The binder covered a mostly helical surface of its target, a SWIM zinc finger family protein from Selenomonadaceae, where hydrophobic side chains lay among charged ones. The binder was a nanobody, numbered here sequentially along its chain. All structures and binding effects described were computed, and none was measured.

Target sequence: MRKVYQVTGSHGTPYEVVLTDEDGVLRAHCTCPAGSFGTLCKHVLRIIGENQEAYQALKQHGLSDYYDQFLTKNAEAEKLKREAAIYKKNLARKLLG

Starting nanobody: QVQLVESGGGLVQAGGSLRLSCAASGFTSSIKLMGWYRQAPGKEREFVAAINLFIGATYYADSVKGRFTISRDNAKNTVYLQMNSLKPEDTAVYYCAVATEFGFLGEGDFDYWGQGTQVTVSS

The predicted pose of the binder on its target:
Amino acid sequence: MRKVYQVTGSHGTPYEVVLTDEDGVLRAHCTCPAGSFGTLCKHVLRIIGENQEAYQALKQHGLSDYYDQFLTKNAEAEKLKREAAIYKKNLARKLLG
Amino acid sequence: QVQLVESGGGLVQAGGSLRLSCAASGFTSSIKLMGWYRQAPGKEREFVAAINLFIGATYYADSVKGRFTISRDNAKNTVYLQMNSLKPEDTAVYYCAVATEFGFLGEGDFDYWGQGTQVTVSS
């Protein structure tokens, strides 16, 4: 099974996200620069969140927990980065005058 | 015109329960994600729970998983947060948040915020 999703990059550049399920192996690819380099890009991640079919494909292959954990860990990581920045700013105020 | 109205906050004893509601109105585009953030005095606002209205998936911060449940009313743009086994560290202002574009549950991925409702858990 092969499904193609149209996505738009930051400058309006069209990209495609391709999901394939062949012999029980789910694969994803995006034609954007990051995807062409072999990176799991934001476009693939957005397609999973936008499409029931894509999310269910992950779930059927036991992969949806990885996706869900990424989202929750991303939320926690952003909070921790903001907290660290506050401590760094306060230290800078003391050390640099 | 766009409104997010939180309700259900209050004072409760540790071990108790509260149910928060958030009603969204006035949106002209689809609501994609709805969720709850909280902010305790002197701390950064933190993620609590969210629901993806398109795929139905729910997400929880580790600190509330197993105690809090997010749900929605499919007939309305309303979400609920059932908070059980409340602890003093759950004391915070709870904010409803809405995203009209898909994102990754970062605070910046939500473009509309409610005014907040106070939850106070006494020991």
């Amino acid at each position: 099974m092969r499904k193609v999703y149209q996505v738009t990059g930051s400058h309006g550049t069209p990209y495609e996200v391709v999901l394939t399920d062949e012999d029980g192996v789910l694969r994803a690819h995006c034609t954007c620069p990051a995807g062409s380099f072999g990176t799991l890009c934001k476009h693939v991640l957005r397609i999973i969140g936008e499409n029931q079919e894509a999310y269910q494909a992950l779930k059927q292959h036991g992969l949806s927990d990885y996706y869900d954990q990424f989202l929750t860990k991303n939320a926690e990581a952003e909070k921790l980065k903001r907290e660290a920045a506050i401590y760094k700013k306060n230290l800078a105020r003391k050390l640099l005058g | 015109q766009v409104q997010l109205v939180e309700s259900g906050g209050g004072l409760v004893q540790a071990g108790g329960s509260l149910r928060l509601s958030c009603a969204a109105s006035g949106f002209t585009s689809s609501i994609k994600l709805m969720g709850w953030y909280r902010q305790a005095p002197g701390k950064e606002r933190e993620f609590v729970a969210a629901i993806n209205l398109f795929i139905g998936a729910t997400y929880y911060a580790d600190s509330v998983k197993g105690r809090f449940t997010i749900s929605r009313d499919n007939a309305k743009n309303t979400v609920y947060l059932q908070m059980n086994s409340l602890k003093p560290e759950d004391t915070a202002v709870y904010y409803c948040a809405v995203a009209t574009e898909f994102g990754f549950l970062g605070e910046g991925d939500f473009d509309y915020w409610g005014q907040g409702t106070q939850v106070t858990v006494s020991s």

At the outset, the nanobody's CDR2 and CDR3 loops lay over the target's Gly49 and Leu71, while its framework formed salt bridges to the target's Lys73, Lys79 and Arg82. Each mutant was made from, and compared with, the best design so far, called the reference.

## Mutant 1: F54Y

F54Y, in CDR2, was predicted to be tolerated. Both rings only grazed the target's Gly49, Glu50 and Gln52, so the added hydroxyl probably had little to gain or disturb. The starting design remained the reference.

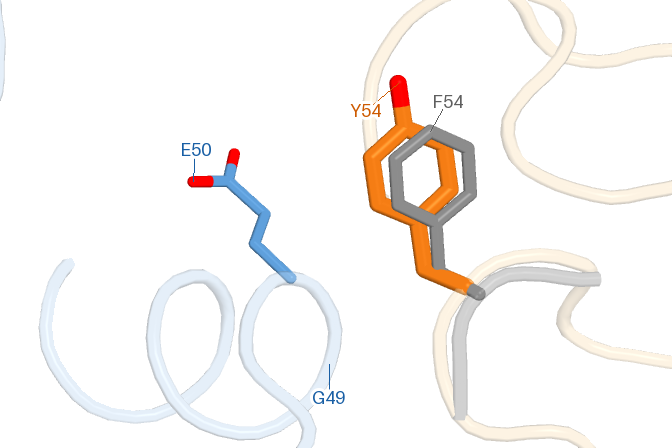
F54Y beside the target's Gly49 and Glu50, with the old side chain gray, the new one orange and target residues blue, as in all close-ups. Dashes in these pictures mark polar contacts in a single prediction; the text goes by what most predictions agree on, which may be fewer bonds.

## Mutant 2: Y59D

Y59D, also in CDR2, ranked far worse and was dropped. Tyrosine had rested against the target's Asp68 and Leu71; with aspartate, the model could not place the binder reliably. Losing the ring and putting a negative charge near Asp68 may both have hurt.

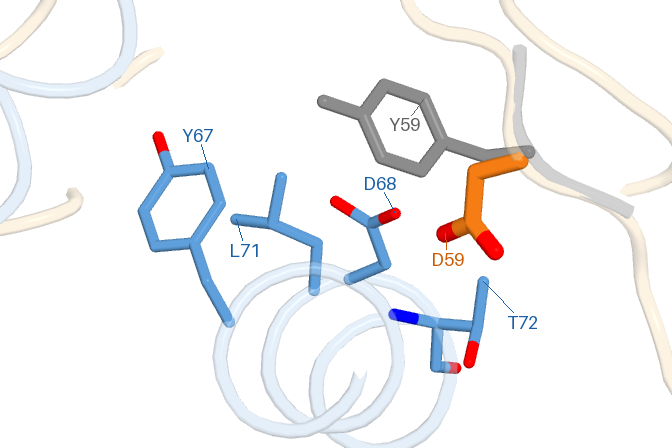
Y59D, overlaid on the reference pose, with the target's Asp68 and Leu71.

## Mutant 3: E107R

E107R, in CDR3, left predicted binding about the same and was not kept. Glutamate had formed a salt bridge with the target's Arg82. Arginine lay against that residue despite their like charges and made a backbone hydrogen bond with the target's Glu78, so the bridge appeared dispensable.

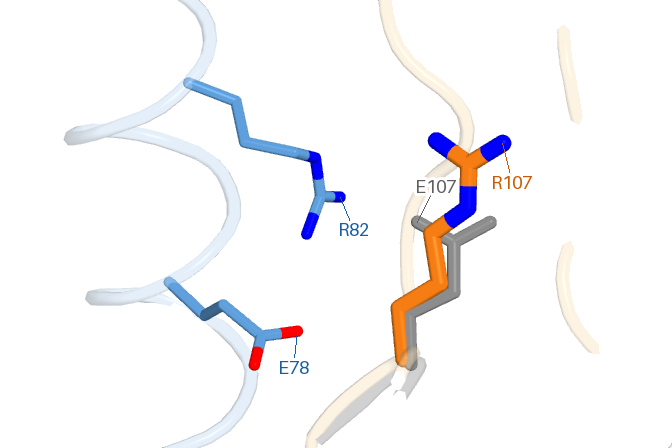
E107R with the target's Glu78 and Arg82.

## Mutant 4: F102W

With F102W in CDR3, the ranking hardly moved. Phenylalanine had touched the target's Gly49 and Glu50, and tryptophan also reached Leu45 and Arg46. Elsewhere, the binder's Lys32 gained a salt bridge to Glu50. The extra contact brought no clear benefit, and the reference stood.

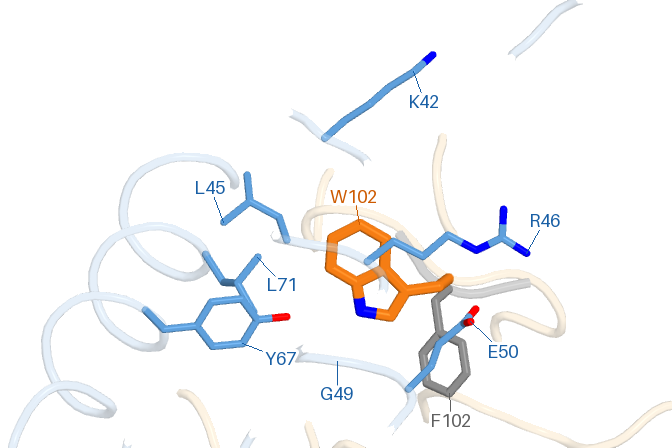
F102W with target residues including Leu45, Arg46, Gly49 and Glu50.

## Mutant 5: N52H and F102R

Pairing N52H in CDR2 with F102R made binding far less likely, by the model. The binder's Asn52 had hydrogen-bonded to the backbone of the target's Gly49, and its Phe102 had covered Gly49 and Glu50. No trustworthy arrangement emerged for the mutant. Either mutation could have been responsible, and both were discarded.

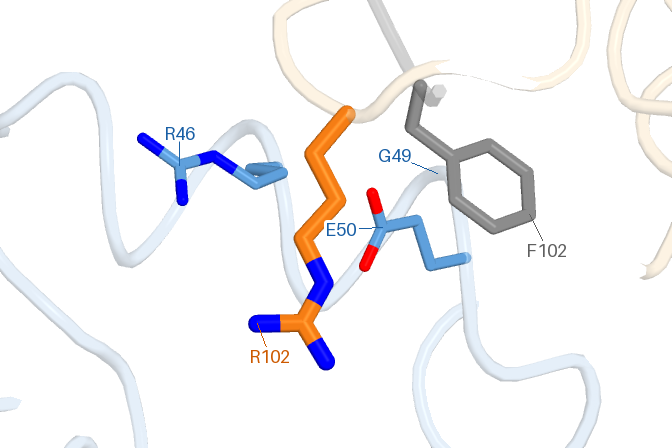
F102R near the target's Arg46, Gly49 and Glu50.

## Mutant 6: Y59N and L105M

Y59N, together with L105M in CDR3, ranked far lower. Both original side chains had touched the target's Leu71, and without them the binder's placement became uncertain. Loss of the ring would fit the aspartate result, but methionine may have contributed. Neither was kept.

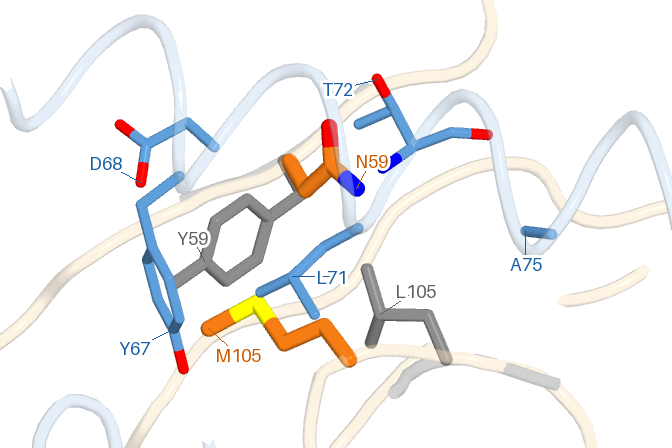
Y59N and L105M, overlaid on the reference pose, around the target's Asp68, Leu71 and Ala75.

## Mutant 7: F102Y

Predicted binding was weaker with F102Y, so phenylalanine stayed. Tyrosine met the same target residues, Gly49 and Glu50, and the contacts did not explain the decline.

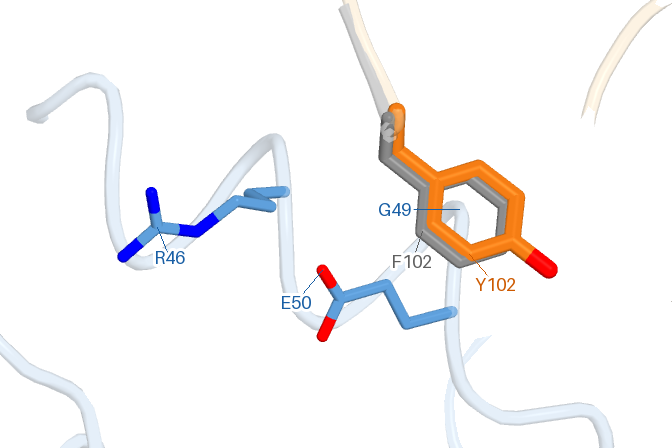
F102Y with the target's Arg46, Gly49 and Glu50.

## Mutant 8: I55S

I55S, in CDR2, was predicted to be severely damaging and was rejected. Isoleucine had nestled against the target's Gly49, Gln52 and Tyr55, whereas the serine mutant had no dependable binding position. A small polar side chain probably could not replace that hydrophobic cover.

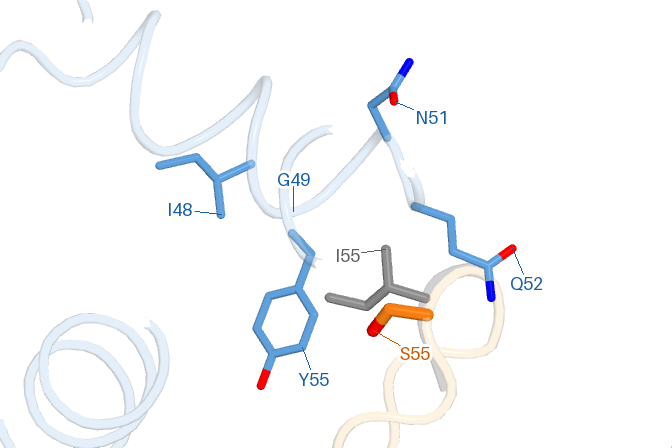
I55S with target residues including Gly49, Gln52 and Tyr55.

## Mutant 9: Y59F

Y59F ranked about level with the reference and was not adopted. Phenylalanine preserved the contacts with the target's Asp68 and Leu71, although the binder's Asp62 lost a backbone hydrogen bond with the target's Glu76. Set beside aspartate and asparagine, this suggested that the ring mattered more than its hydroxyl.

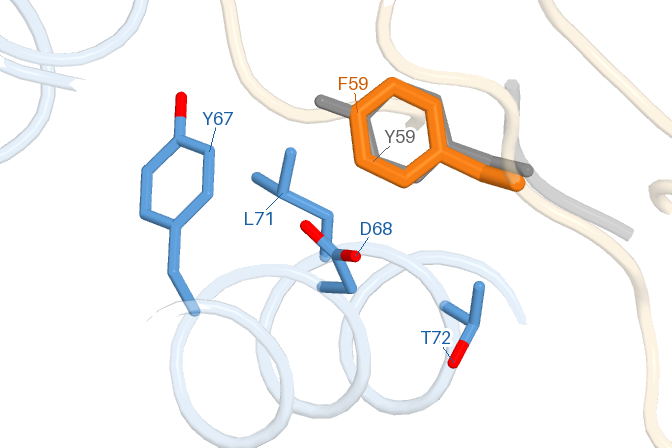
Y59F with the target's Tyr67, Asp68, Leu71 and Thr72.

## Mutant 10: F104M

F104M, in CDR3, was predicted to be advantageous and became the reference. Methionine gave up phenylalanine's contact with the target's Lys42 but retained Leu45, Phe70 and Leu71, along with a backbone hydrogen bond to Asn74. Its flexible chain may have fitted this hydrophobic patch better than a rigid ring.

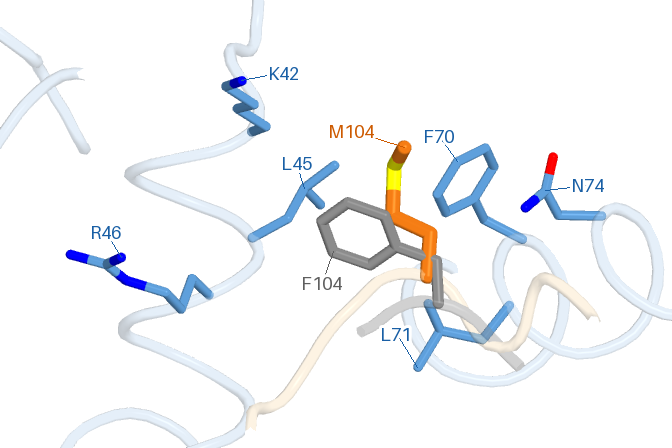
F104M among target residues including Leu45, Phe70, Leu71 and Asn74.

## Mutant 11: E107G

E107G ranked far worse than the new reference and was set aside. Glutamate had made a backbone hydrogen bond with the target's Glu78 and a salt bridge with Arg82; glycine left the model unsure where the binder sat. Since arginine had been tolerated, the cause was probably a missing side chain or a looser loop, more than lost charge.

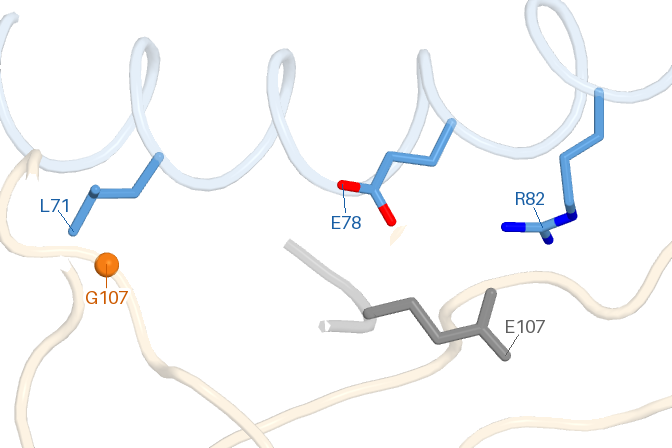
E107G, overlaid on the reference pose, with the target's Leu71, Glu78 and Arg82.

## Mutant 12: F54I

Predicted binding grew stronger with F54I, which joined Met104 in the reference. Isoleucine touched the target's Glu50, as phenylalanine had in the preceding reference, while the binder's Met104 lost contact with the target's Leu71. These contacts offered no explanation for the gain.

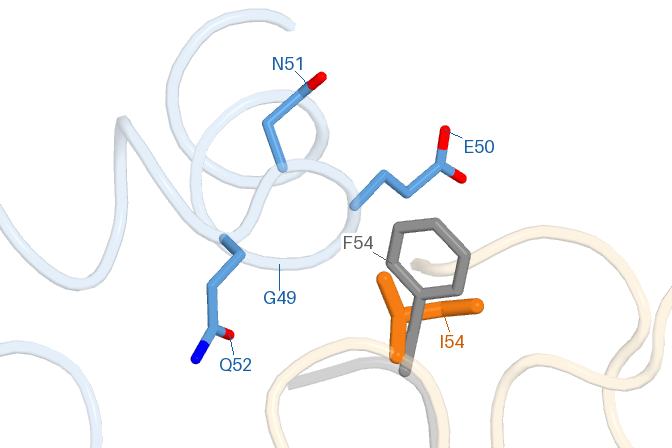
F54I beside the target's Gly49, Glu50, Asn51 and Gln52.

## Mutant 13: L33I and F102V

L33I in CDR1, combined with F102V, ranked higher, and both were carried forward. Neither side chain at binder position 33 contacted the target steadily. At 102, valine gave up the ring's contact with the target's Leu71 but held on to Gly49 and Glu50, including a backbone hydrogen bond with the latter.

Nearby, the binder's Glu101 came against the target's Arg46, and its Met104 regained Leu71, while its Ile55 lost the target's Gln52. This comparison alone could not divide the credit between the mutations.

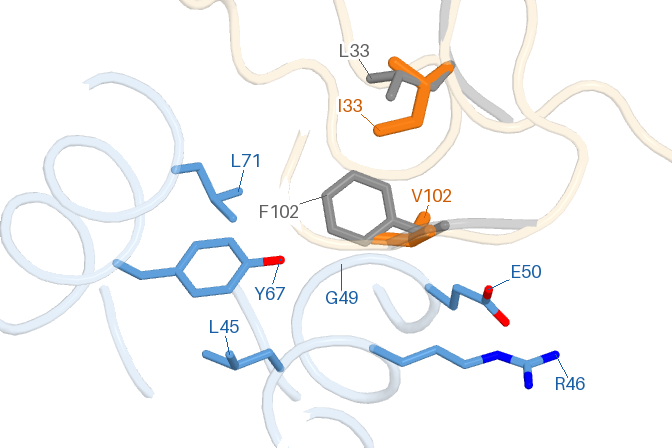
F102V and L33I, with target residues including Arg46, Gly49, Glu50 and Leu71.

## Mutant 14: V102F

Restoring phenylalanine with V102F ranked lower, so valine stayed. The ring added contacts with the target's Leu45, Arg46 and Leu71, but the binder's Lys32 lost its salt bridge to the target's Glu50, and its Glu101 lost contact with Arg46.

Because the binder's Ile33 was unchanged, this isolated a benefit from valine, which perhaps left room for those neighbours. Size alone was not the explanation, since tryptophan had been tolerated earlier.

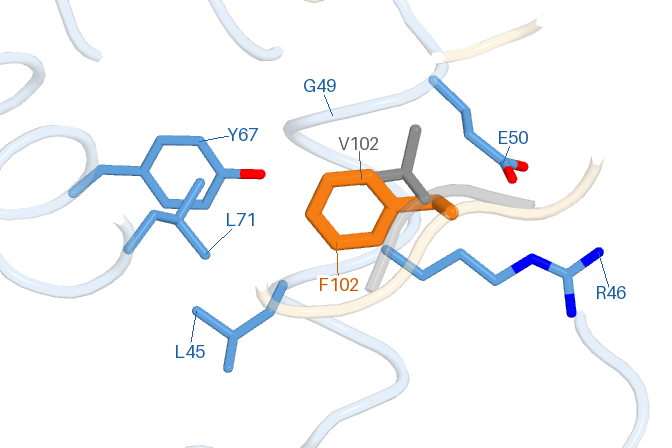
V102F with target residues including Leu45, Arg46, Glu50 and Leu71.

## Mutant 15: N52W and L105F

N52W with L105F was far less likely to bind, by the model, and both were dropped. Tryptophan replaced asparagine's hydrogen bond to the target's Gly49 backbone with contacts to Gly49 and Leu71. Phenylalanine extended leucine's reach from the target's Leu71 to Ala75.

Elsewhere, the binder's Ala61 and Asp62 lost interactions with the target's Glu76, and its Glu101 lost contact with Arg46. The added bulk may have shifted the binder, but neither mutation could be blamed alone.

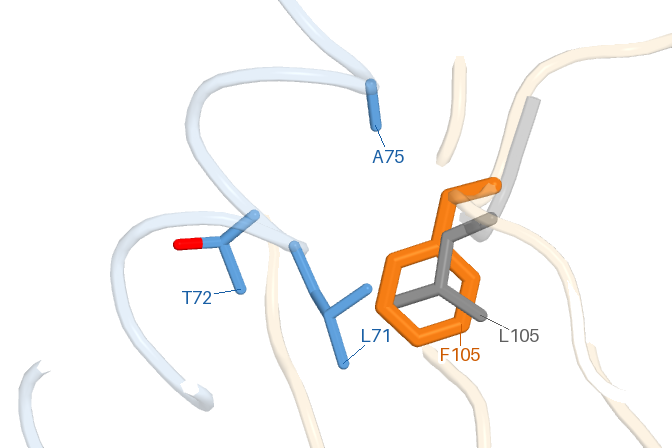
L105F with the target's Leu71, Thr72 and Ala75.

## Mutant 16: L105I

L105I was predicted to be damaging, and leucine was retained. Isoleucine still touched the target's Leu71 and added Ala75. Branching closer to the backbone may have suited the site less well, though the contacts did not settle this.

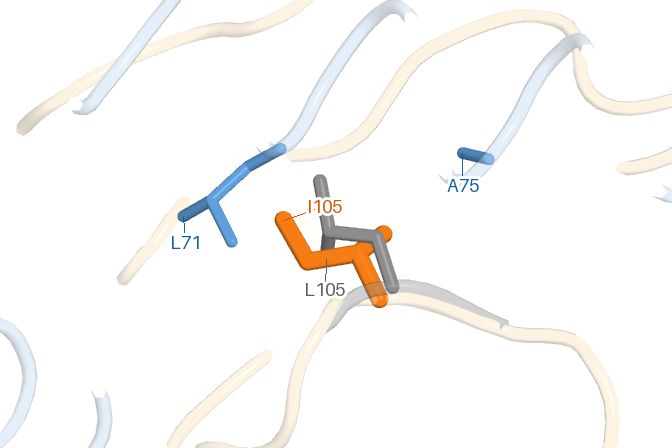
L105I with the target's Leu71 and Ala75.

## What the target wanted

The best design was mutant 13, carrying L33I, F54I, F102V and F104M. It ranked far above the start, and its interface was predicted with confidence.

Final nanobody: QVQLVESGGGLVQAGGSLRLSCAASGFTSSIKIMGWYRQAPGKEREFVAAINLIIGATYYADSVKGRFTISRDNAKNTVYLQMNSLKPEDTAVYYCAVATEVGMLGEGDFDYWGQGTQVTVSS

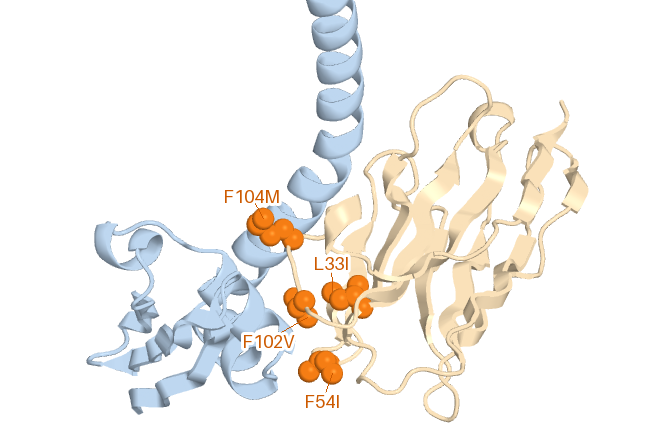
The whole final complex, with the target pale blue, the binder pale orange and side chains that differ from the start as orange spheres.

The predictions favored hydrophobic cover of two neighbouring target areas. Around the target's Leu45, Phe70 and Leu71, they preferred methionine at binder position 104, leucine at 105 and an aromatic ring at 59. Around the target's Gly49 and Glu50, they preferred isoleucine at 54 and 55 and valine at 102. The binder's Asn52 supplied a hydrogen bond here, though it and Ile33 were never tested separately.

Salt bridges completed the modelled interface, joining the binder's Lys32, Glu101, Asp62 and Glu46 to the target's Glu50, Arg46, Lys73 and Lys79, respectively. The binder's Glu44 and Glu107 both met the target's Arg82. Of these positions only 107 was varied, and it accepted a long side chain of either charge.

The predictions argued against small polar residues at binder positions 55 and 59, glycine at 107, tyrosine at 102 and isoleucine at 105. They also gave no reason to add bulk merely to touch more of the target.